The starting design is an antibody Fv set against UPF0738 protein Bsph_1225 from Lysinibacillus sphaericus. Its heavy chain (HC) lies mainly across the target's strands and adjoining loops, while its light chain (LC) meets a helix. Every structure and outcome here is computed, and none comes from a measurement.

Target: MRKIYTIETSNFEQDQLHFSLNDNEVNLQLKPAGQLIADSDDFAFIYLLDAGEDYHYLRFPPSSWENLVHILQKKKDPILRINDEAIELINFYDELEMLVYNIEGNYNYGAEFVQTVEQHFKAILAE

Starting design: VH: QVQLVQSGAEVKKPGASVKVSCKASGYTFTDYMMHWVRQAPGQGLEWMGWILAALGITNYAQKVQGRVTMTADTSTSTAYMDLRSLRSDDTAVYYCARDKSRWLLDVWGQGTTVTVSS VL: DIVMTQTPLSLSVTPGQPASISCKSSQSLLRSNGNYYLYWYLQKPGQPPQLLIYEESNRFSGVPDRFSGSGSGTDFTLKISRVEAEDVGIYYCMQSSRYPPTFGQGTKVEIK

Modelled complex:
Amino acid sequence: MRKIYTIETSNFEQDQLHFSLNDNEVNLQLKPAGQLIADSDDFAFIYLLDAGEDYHYLRFPPSSWENLVHILQKKKDPILRINDEAIELINFYDELEMLVYNIEGNYNYGAEFVQTVEQHFKAILAE
Amino acid sequence: QVQLVQSGAEVKKPGASVKVSCKASGYTFTDYMMHWVRQAPGQGLEWMGWILAALGITNYAQKVQGRVTMTADTSTSTAYMDLRSLRSDDTAVYYCARDKSRWLLDVWGQGTTVTVSS
Amino acid sequence: DIVMTQTPLSLSVTPGQPASISCKSSQSLLRSNGNYYLYWYLQKPGQPPQLLIYEESNRFSGVPDRFSGSGSGTDFTLKISRVEAEDVGIYYCMQSSRYPPTFGQGTKVEIK
Repeated sequence: MRKIYTIETSNFEQDQLHFSLNDNEVNLQLKPAGQLIADSDDFAFIYLLDAGEDYHYLRFPPSSWENLVHILQKKKDPILRINDEAIELINFYDELEMLVYNIEGNYNYGAEFVQTVEQHFKAILAE
Repeated sequence: QVQLVQSGAEVKKPGASVKVSCKASGYTFTDYMMHWVRQAPGQGLEWMGWILAALGITNYAQKVQGRVTMTADTSTSTAYMDLRSLRSDDTAVYYCARDKSRWLLDVWGQGTTVTVSS
Repeated sequence: DIVMTQTPLSLSVTPGQPASISCKSSQSLLRSNGNYYLYWYLQKPGQPPQLLIYEESNRFSGVPDRFSGSGSGTDFTLKISRVEAEDVGIYYCMQSSRYPPTFGQGTKVEIK
């Protein structure tokens, strides 16, 4: 069964972001797929989790993007904490960096999405 | 056995549209991105975009912005590429390709020749 | 866009001899994770491309060990230690380290 998990809460531990989920329906061993994509229609970044037979998806809405800026500033992959497990989201920082720079000025993503990303990530893109 | 089978050749006039299909079999269609890549006669390869059917997410190359729509029918495991406002320089073989992981294009369709001429 | 420049554009090889194809990118392909997302494809006559090498140096499943990829930064090489008749076709490098993914113009390999 495909699942979408929306990220809303986080905290820092030793310069690394920890995203927390509490989902009573998750009883599968989830593995990080190391891939992040942009969903321009729903204004989100999506990280893929390998759930064995299918993928599950971590959705990062704009309310979480301040934390994503911190990930790019600290250059460390975040940790997902779900149901007593801790999963390092491998390649997250690298994938996010590539996407943010690719979206900058790229109207294939739609003007509103591009402007929203540029606004939230301006501290990264100002270089 | 993973397999991608594309629709047949098309001849179109400038200003028309073309819709190329790519039917997938042998894997979970919705879990892998499908890329579209074209090759003009005697030329190299040009990436056009991808679709992830599971979420309905697309990404298009800037050079075809506004003229391309990629869709998927999950009930038939078929991806579609619709290219509008055709020009003579859109004459090419159009390939679909499965992204196994992070741009690893491991399975390609046989190609669909689209000829745009007056 | 990153321009991928291949040399030579055409190569005529005696069977059993080595072949070497260069691919240069207009910018470094190094990602923050230390990897290069550079790929090599072979397009045999009348066929779609087939993957040979992924992520700079890894042979795809079923690819003979006479094919090897190497390189770093902006300079990448595909080597064929002993060219065989089945190796005829056009070789393309492709990068996906930066959007959009881009291909080299191709290197045609023929047998003398």

Numbering runs sequentially along each chain. Binder residues are marked HC or LC, and unmarked residues are the target's. Each design is built on and compared with the reference, the best design so far, and only improvements carry forward.

## Design 1

How would HC I57Y and R102H change the interaction?

Prediction: They would weaken it greatly. HC Tyr57 reaches beyond Asp39 to Ile37 and Ile46, and HC His102 adds a hydrogen bond to Ala33's backbone. But the pose shifts, and HC Asp31 leaves Asp54 and Tyr55.

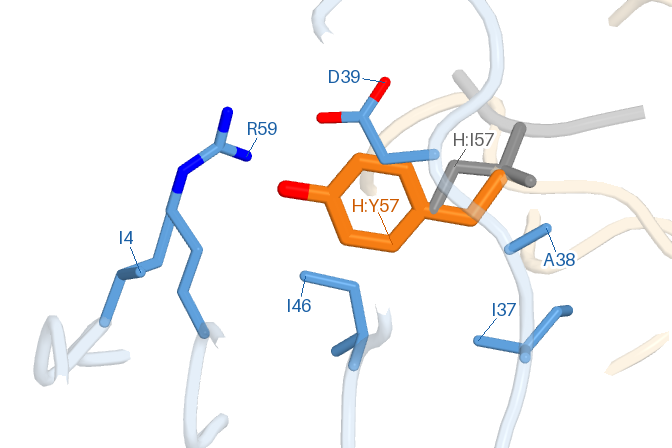
HC I57Y near Ile37, Asp39 and Ile46, with the old side chain gray, the new orange and target residues blue. Throughout, dashed lines are the polar contacts of just the one model drawn; the text follows the consensus of the predictions, so the two can differ.

## Design 2

Would HC D31Y and A54V make binding worse or better?

Prediction: Neither. HC Tyr31 hydrogen-bonds to the backbone from Gly52 to Asp54, and HC Val54 trades Tyr57 for Arg2. HC Thr30 loses its bond to Arg2, perhaps offsetting the gains.

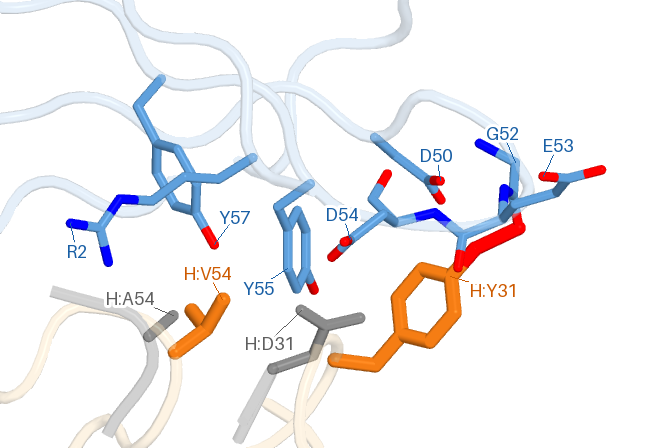
HC D31Y and A54V near Arg2, Asp54 and Tyr57.

## Design 3

Does HC T30P with LC R31L outperform the reference?

Prediction: Yes, slightly, and both changes stay. Proline gives up the hydrogen bond to Arg2, and leucine the salt bridges to Asp94 and Glu95. HC Arg102 now pairs with Glu95, which may compensate.

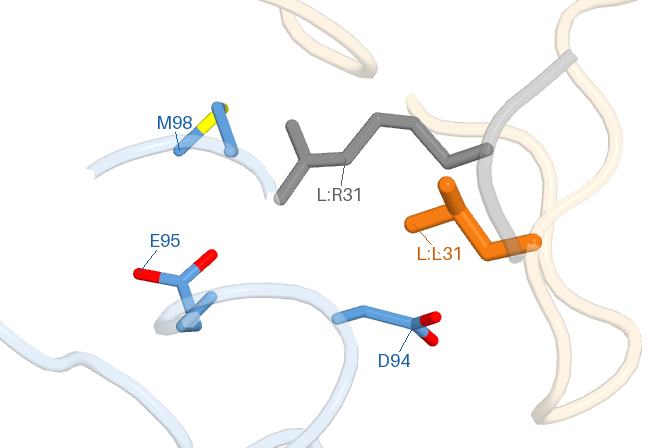
LC R31L beside Asp94, Glu95 and Met98.

## Design 4

How would HC K100S and LC S32T affect binding?

Prediction: They likely wouldn't change it. HC Lys100 only grazes Tyr55, so serine has little to lose. LC Thr32 retains a hydroxyl and the same hydrogen bonds to Asp94.

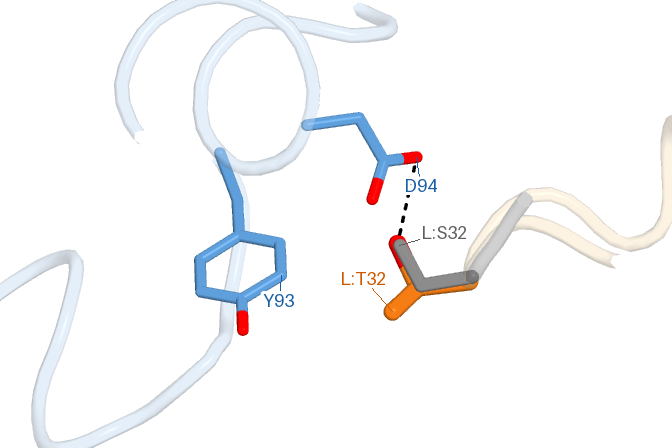
LC S32T beside Tyr93 and Asp94.

## Design 5

Would HC D31Y alone make binding worse or better?

Prediction: Worse. Tyrosine rests against Arg2 and Asp54 but cannot replace aspartate's salt bridge to Arg2. The bridge from HC Arg102 to Glu95 also disappears.

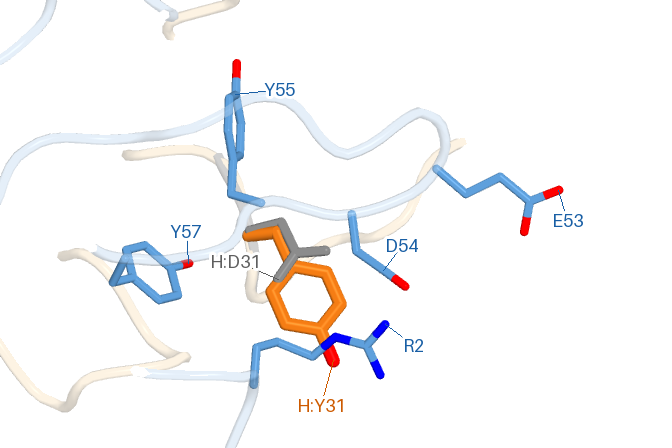
HC D31Y near Arg2 and Asp54.

## Design 6

Does the LC Y99L variant outperform the reference?

Prediction: Yes, and it becomes the reference. Leucine touches Met98 and Asn102 just as tyrosine does, so the contacts don't explain the gain. A smaller hydrophobic group may fit this helix more comfortably.

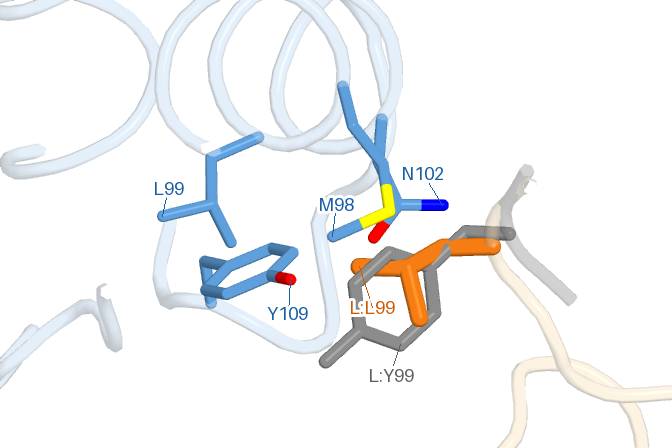
LC Y99L beside Met98 and Asn102.

## Design 7

What would HC R102K, W103Y and L104G with LC N33S do to binding?

Prediction: They would weaken it greatly. In the reference, HC Arg102 holds Gln35 and Glu95, and LC Asn33 bonds to Asn91. The new pose is too uncertain to interpret. HC Trp103 and HC Leu104 make no steady target contact but might support their loop's shape.

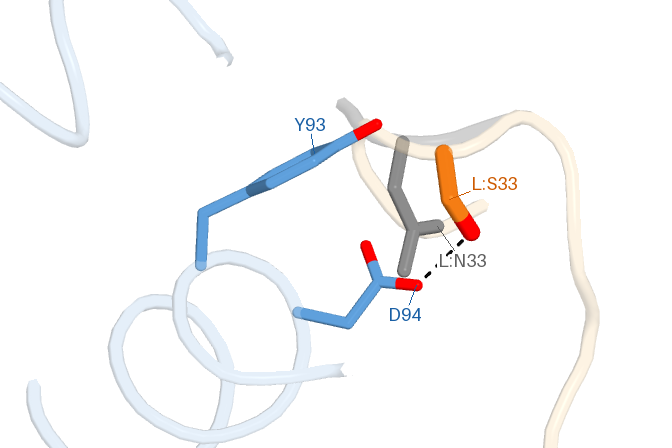
LC N33S near Tyr93 and Asp94, with the old binder overlaid on the new pose.

## Design 8

Would HC N59Y and R102Y help or hurt binding?

Prediction: They would hurt. HC Tyr59 adds a hydrogen bond to Asn102, but HC Tyr102 offers Glu95 only a hydrogen bond in place of a salt bridge. HC Tyr60 also loses its backbone bond to Asn108.

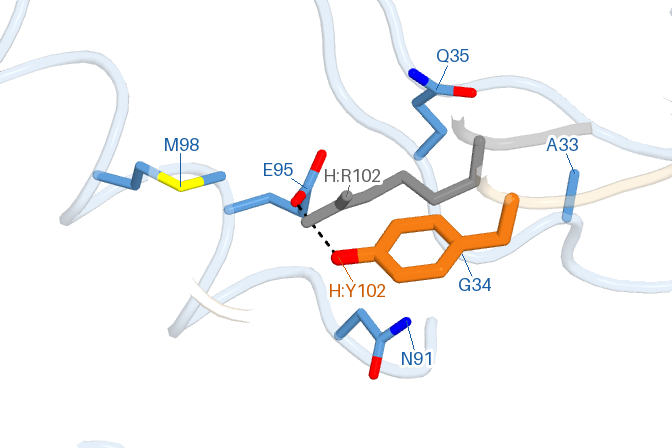
HC R102Y near Gly34, Gln35 and Glu95.

## Design 9

Do HC D99E and S101L with LC L31R and S32T beat the reference?

Prediction: Yes, and all four carry forward. Two HC positions without steady contacts now engage: the longer HC Glu99 hydrogen-bonds to Gln35, and HC Leu101 lies against Ala33 and Gln35. LC Arg31 regains its salt bridges to Asp94 and Glu95 as HC Arg102 releases Glu95. LC Thr32 keeps serine's bonds.

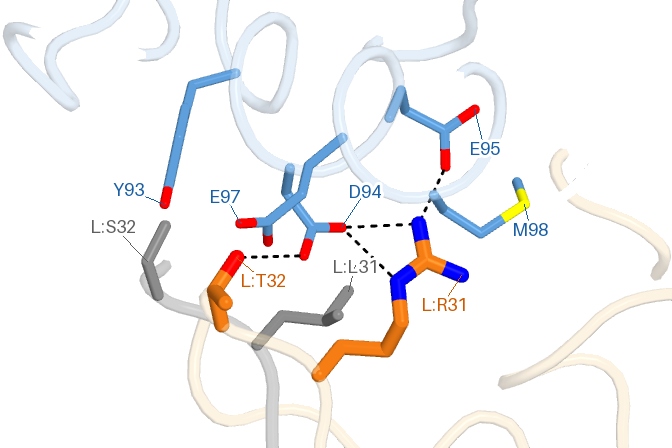
LC S32T and L31R near Asp94, Glu95 and Met98.

## Design 10

How would HC W50D with LC T32I, N33Q and L99T change the interaction?

Prediction: They would weaken it greatly. Aspartate loses tryptophan's contact with hydrophobic Ile37, and LC Ile32 and LC Gln33 drop the hydrogen bonds to Asp94. LC Thr99 finds polar partners, including Tyr109, but leaves Met98, and the pose shifts.

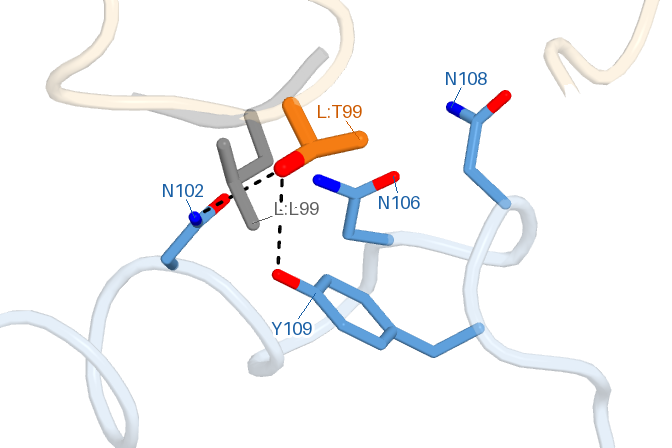
LC L99T near Asn102 and Tyr109, with the old binder overlaid on the new pose.

## Design 11

Would LC R31L alone make binding worse or better?

Prediction: Worse. Leucine merely brushes Asp94 and Met98, and both salt bridges vanish. This acidic patch appears to favor arginine, at least here, where HC Arg102 does not pick up Glu95 as it does in Design 3.

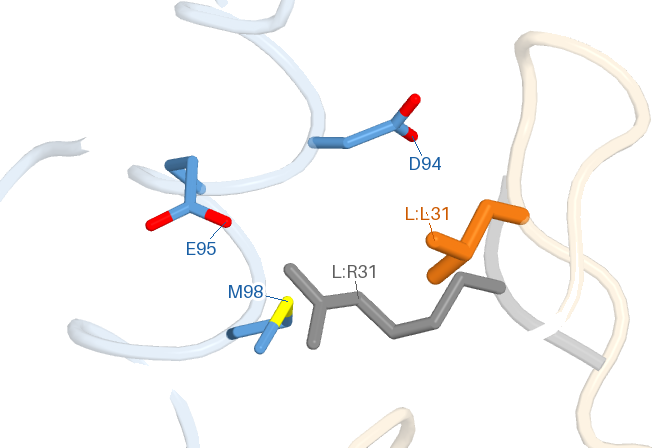
LC R31L beside Asp94, Glu95 and Met98.

## Design 12

Does HC D31R with E99Y outperform the reference?

Prediction: No, it falls far short. HC Arg31 pairs with Asp50, but the reversed charge forfeits the Arg2 salt bridge. HC Tyr99 touches Gln35 without glutamate's hydrogen bond. Either change could be responsible.

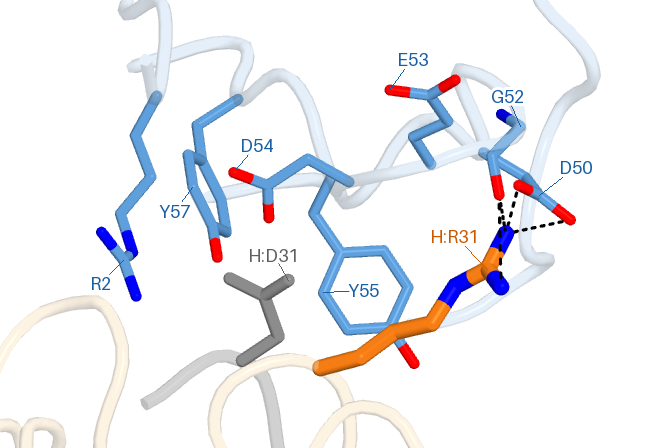
HC D31R near Arg2, Asp50 and Tyr55.

## Design 13

How would LC T32S and N33S affect binding?

Prediction: They likely wouldn't change it. The bond to Asn91 goes, but both serines still hydrogen-bond to Asp94, and LC Ser32 reaches Glu97. Small polar residues seem sufficient here.

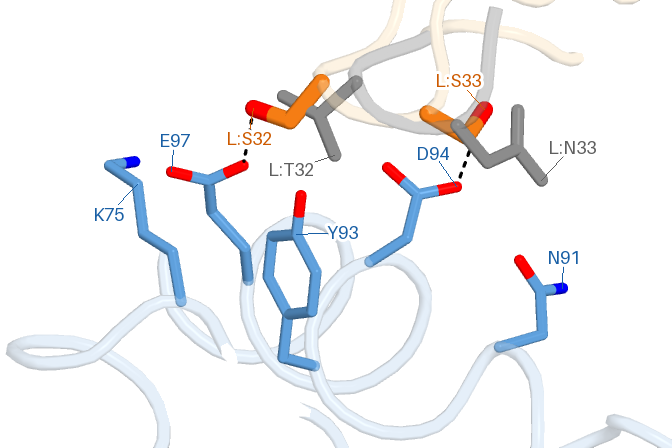
LC T32S and N33S near Asn91, Asp94 and Glu97.

## Design 14

Would HC Y32H make binding worse or better?

Prediction: Better, making this the new reference. Histidine has less contact with Tyr55 than tyrosine does, while neighboring HC Asp31 gains a hydrogen bond to Tyr57. The smaller ring may help the loop settle.

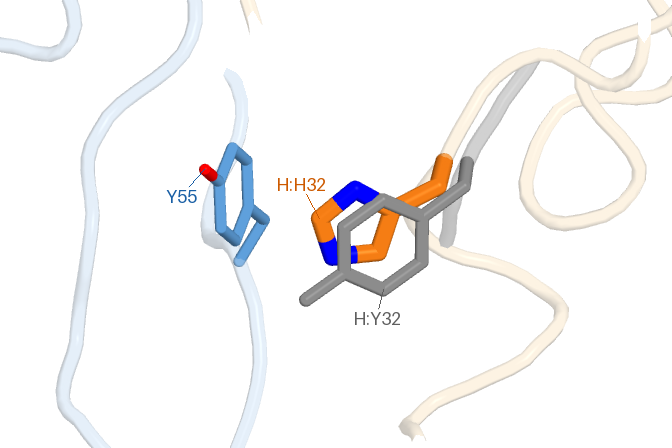
HC Y32H beside Tyr55.

## Design 15

Does the HC T28H variant outperform the reference?

Prediction: No, they perform alike. Histidine loses threonine's hydrogen bond to the Glu53 backbone and only skims that loop. HC Asp31 switches its salt bridge from Arg2 to Lys3, perhaps an even trade.

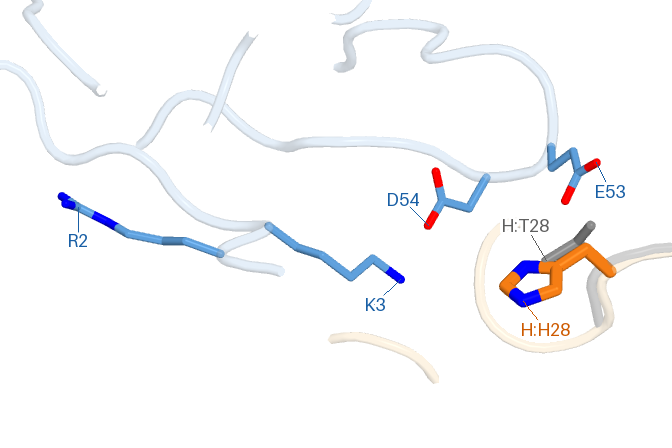
HC T28H near Lys3, Glu53 and Asp54.

## Design 16

How would HC R102N change the interaction?

Prediction: It likely wouldn't change its strength. Asparagine keeps the packing and backbone bond with Gln35, and bonds to the backbone of Gly34 instead of Ala33. With no salt bridge here in the reference, the charge seems dispensable.

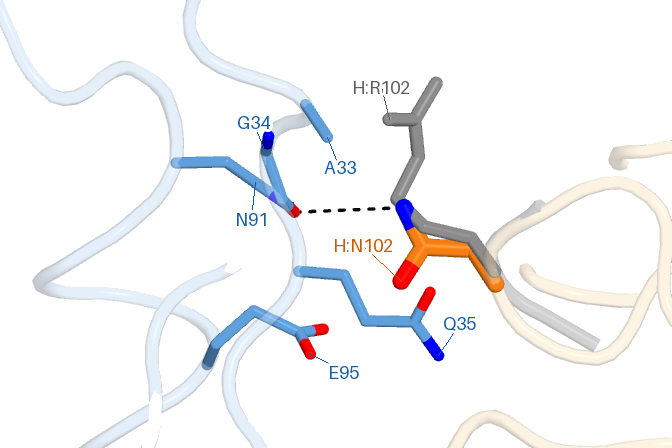
HC R102N beside Ala33, Gly34 and Gln35.

## Design 17

Would HC L55E make binding worse or better?

Prediction: Far worse. Glutamate forms salt bridges with Arg2 and Arg59, but occupies leucine's place against Ile4, Ile46 and Tyr57. Burying a charge on that hydrophobic patch probably costs more than the bridges repay. HC Asp31 also loses Arg2.

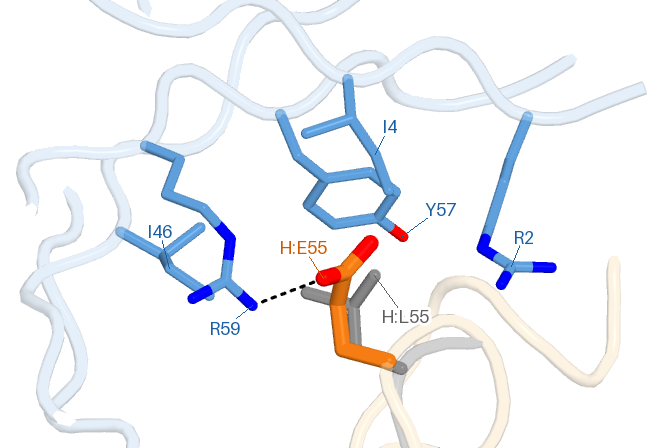
HC L55E among Arg2, Ile4, Ile46, Tyr57 and Arg59.

## Design 18

Does HC R102K with LC R31L, T32S and N33S beat the reference?

Prediction: No, they perform alike. Lysine keeps hold of Gln35, while leucine retains Met98 but loses both salt bridges. New hydrogen bonds may compensate, from LC Ser32 to Lys75 and Glu97 and from LC Tyr37 to Glu95.

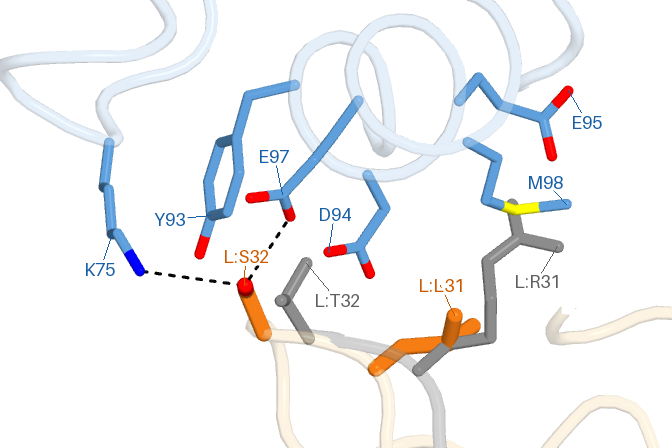
LC T32S and R31L near Lys75, Asp94, Glu97 and Met98.

## Design 19

What would HC P30A with LC T32S, N33S and L99W do to binding?

Prediction: They would weaken it. Alanine loses proline's contact with Arg2, and bulky LC Trp99 trades Met98 for Asn108. The serine pair is tolerated in Design 13, so the other two changes are likelier causes.

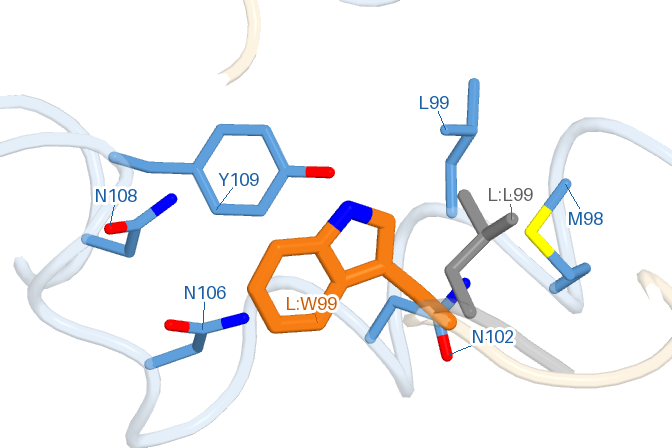
LC L99W near Met98, Asn102 and Asn108.

## What this target wants

Design 14 is the best overall, predicted to bind far better than the start. It carries HC T30P, Y32H, D99E and S101L, plus LC S32T and Y99L.

Final design: VH: QVQLVQSGAEVKKPGASVKVSCKASGYTFPDHMMHWVRQAPGQGLEWMGWILAALGITNYAQKVQGRVTMTADTSTSTAYMDLRSLRSDDTAVYYCAREKLRWLLDVWGQGTTVTVSS VL: DIVMTQTPLSLSVTPGQPASISCKSSQSLLRTNGNYYLYWYLQKPGQPPQLLIYEESNRFSGVPDRFSGSGSGTDFTLKISRVEAEDVGIYYCMQSSRLPPTFGQGTKVEIK

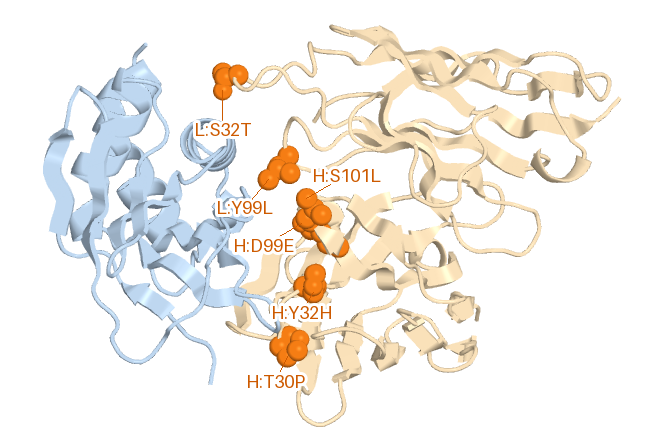
The final complex, target pale blue and binder pale orange, with side chains that differ from the start as orange spheres.

Across the strands, the predictions favor hydrophobic cover: HC Leu55 on Ile4, Ile46 and Tyr57, and probably HC Trp50 on Ile37. Nearby, they favor acidic HC Asp31 facing Arg2, and histidine over tyrosine at HC 32. Gln35 takes hydrogen bonds from HC Glu99, whose individual contribution is untested, and from the backbone of HC 102, where arginine and asparagine serve equally.

Along the helix, they favor LC Arg31 against Asp94 and Glu95, though other contacts can apparently cover its absence. Small polar residues suit LC 32 and 33, and leucine suits LC 99 beside Met98.

The predictions argue most clearly against a negative charge at HC 55, even one that makes new salt bridges. They also discourage large aromatics at LC 99 and, less certainly, a positive charge at HC 31 or replacing HC 102 through 104 together.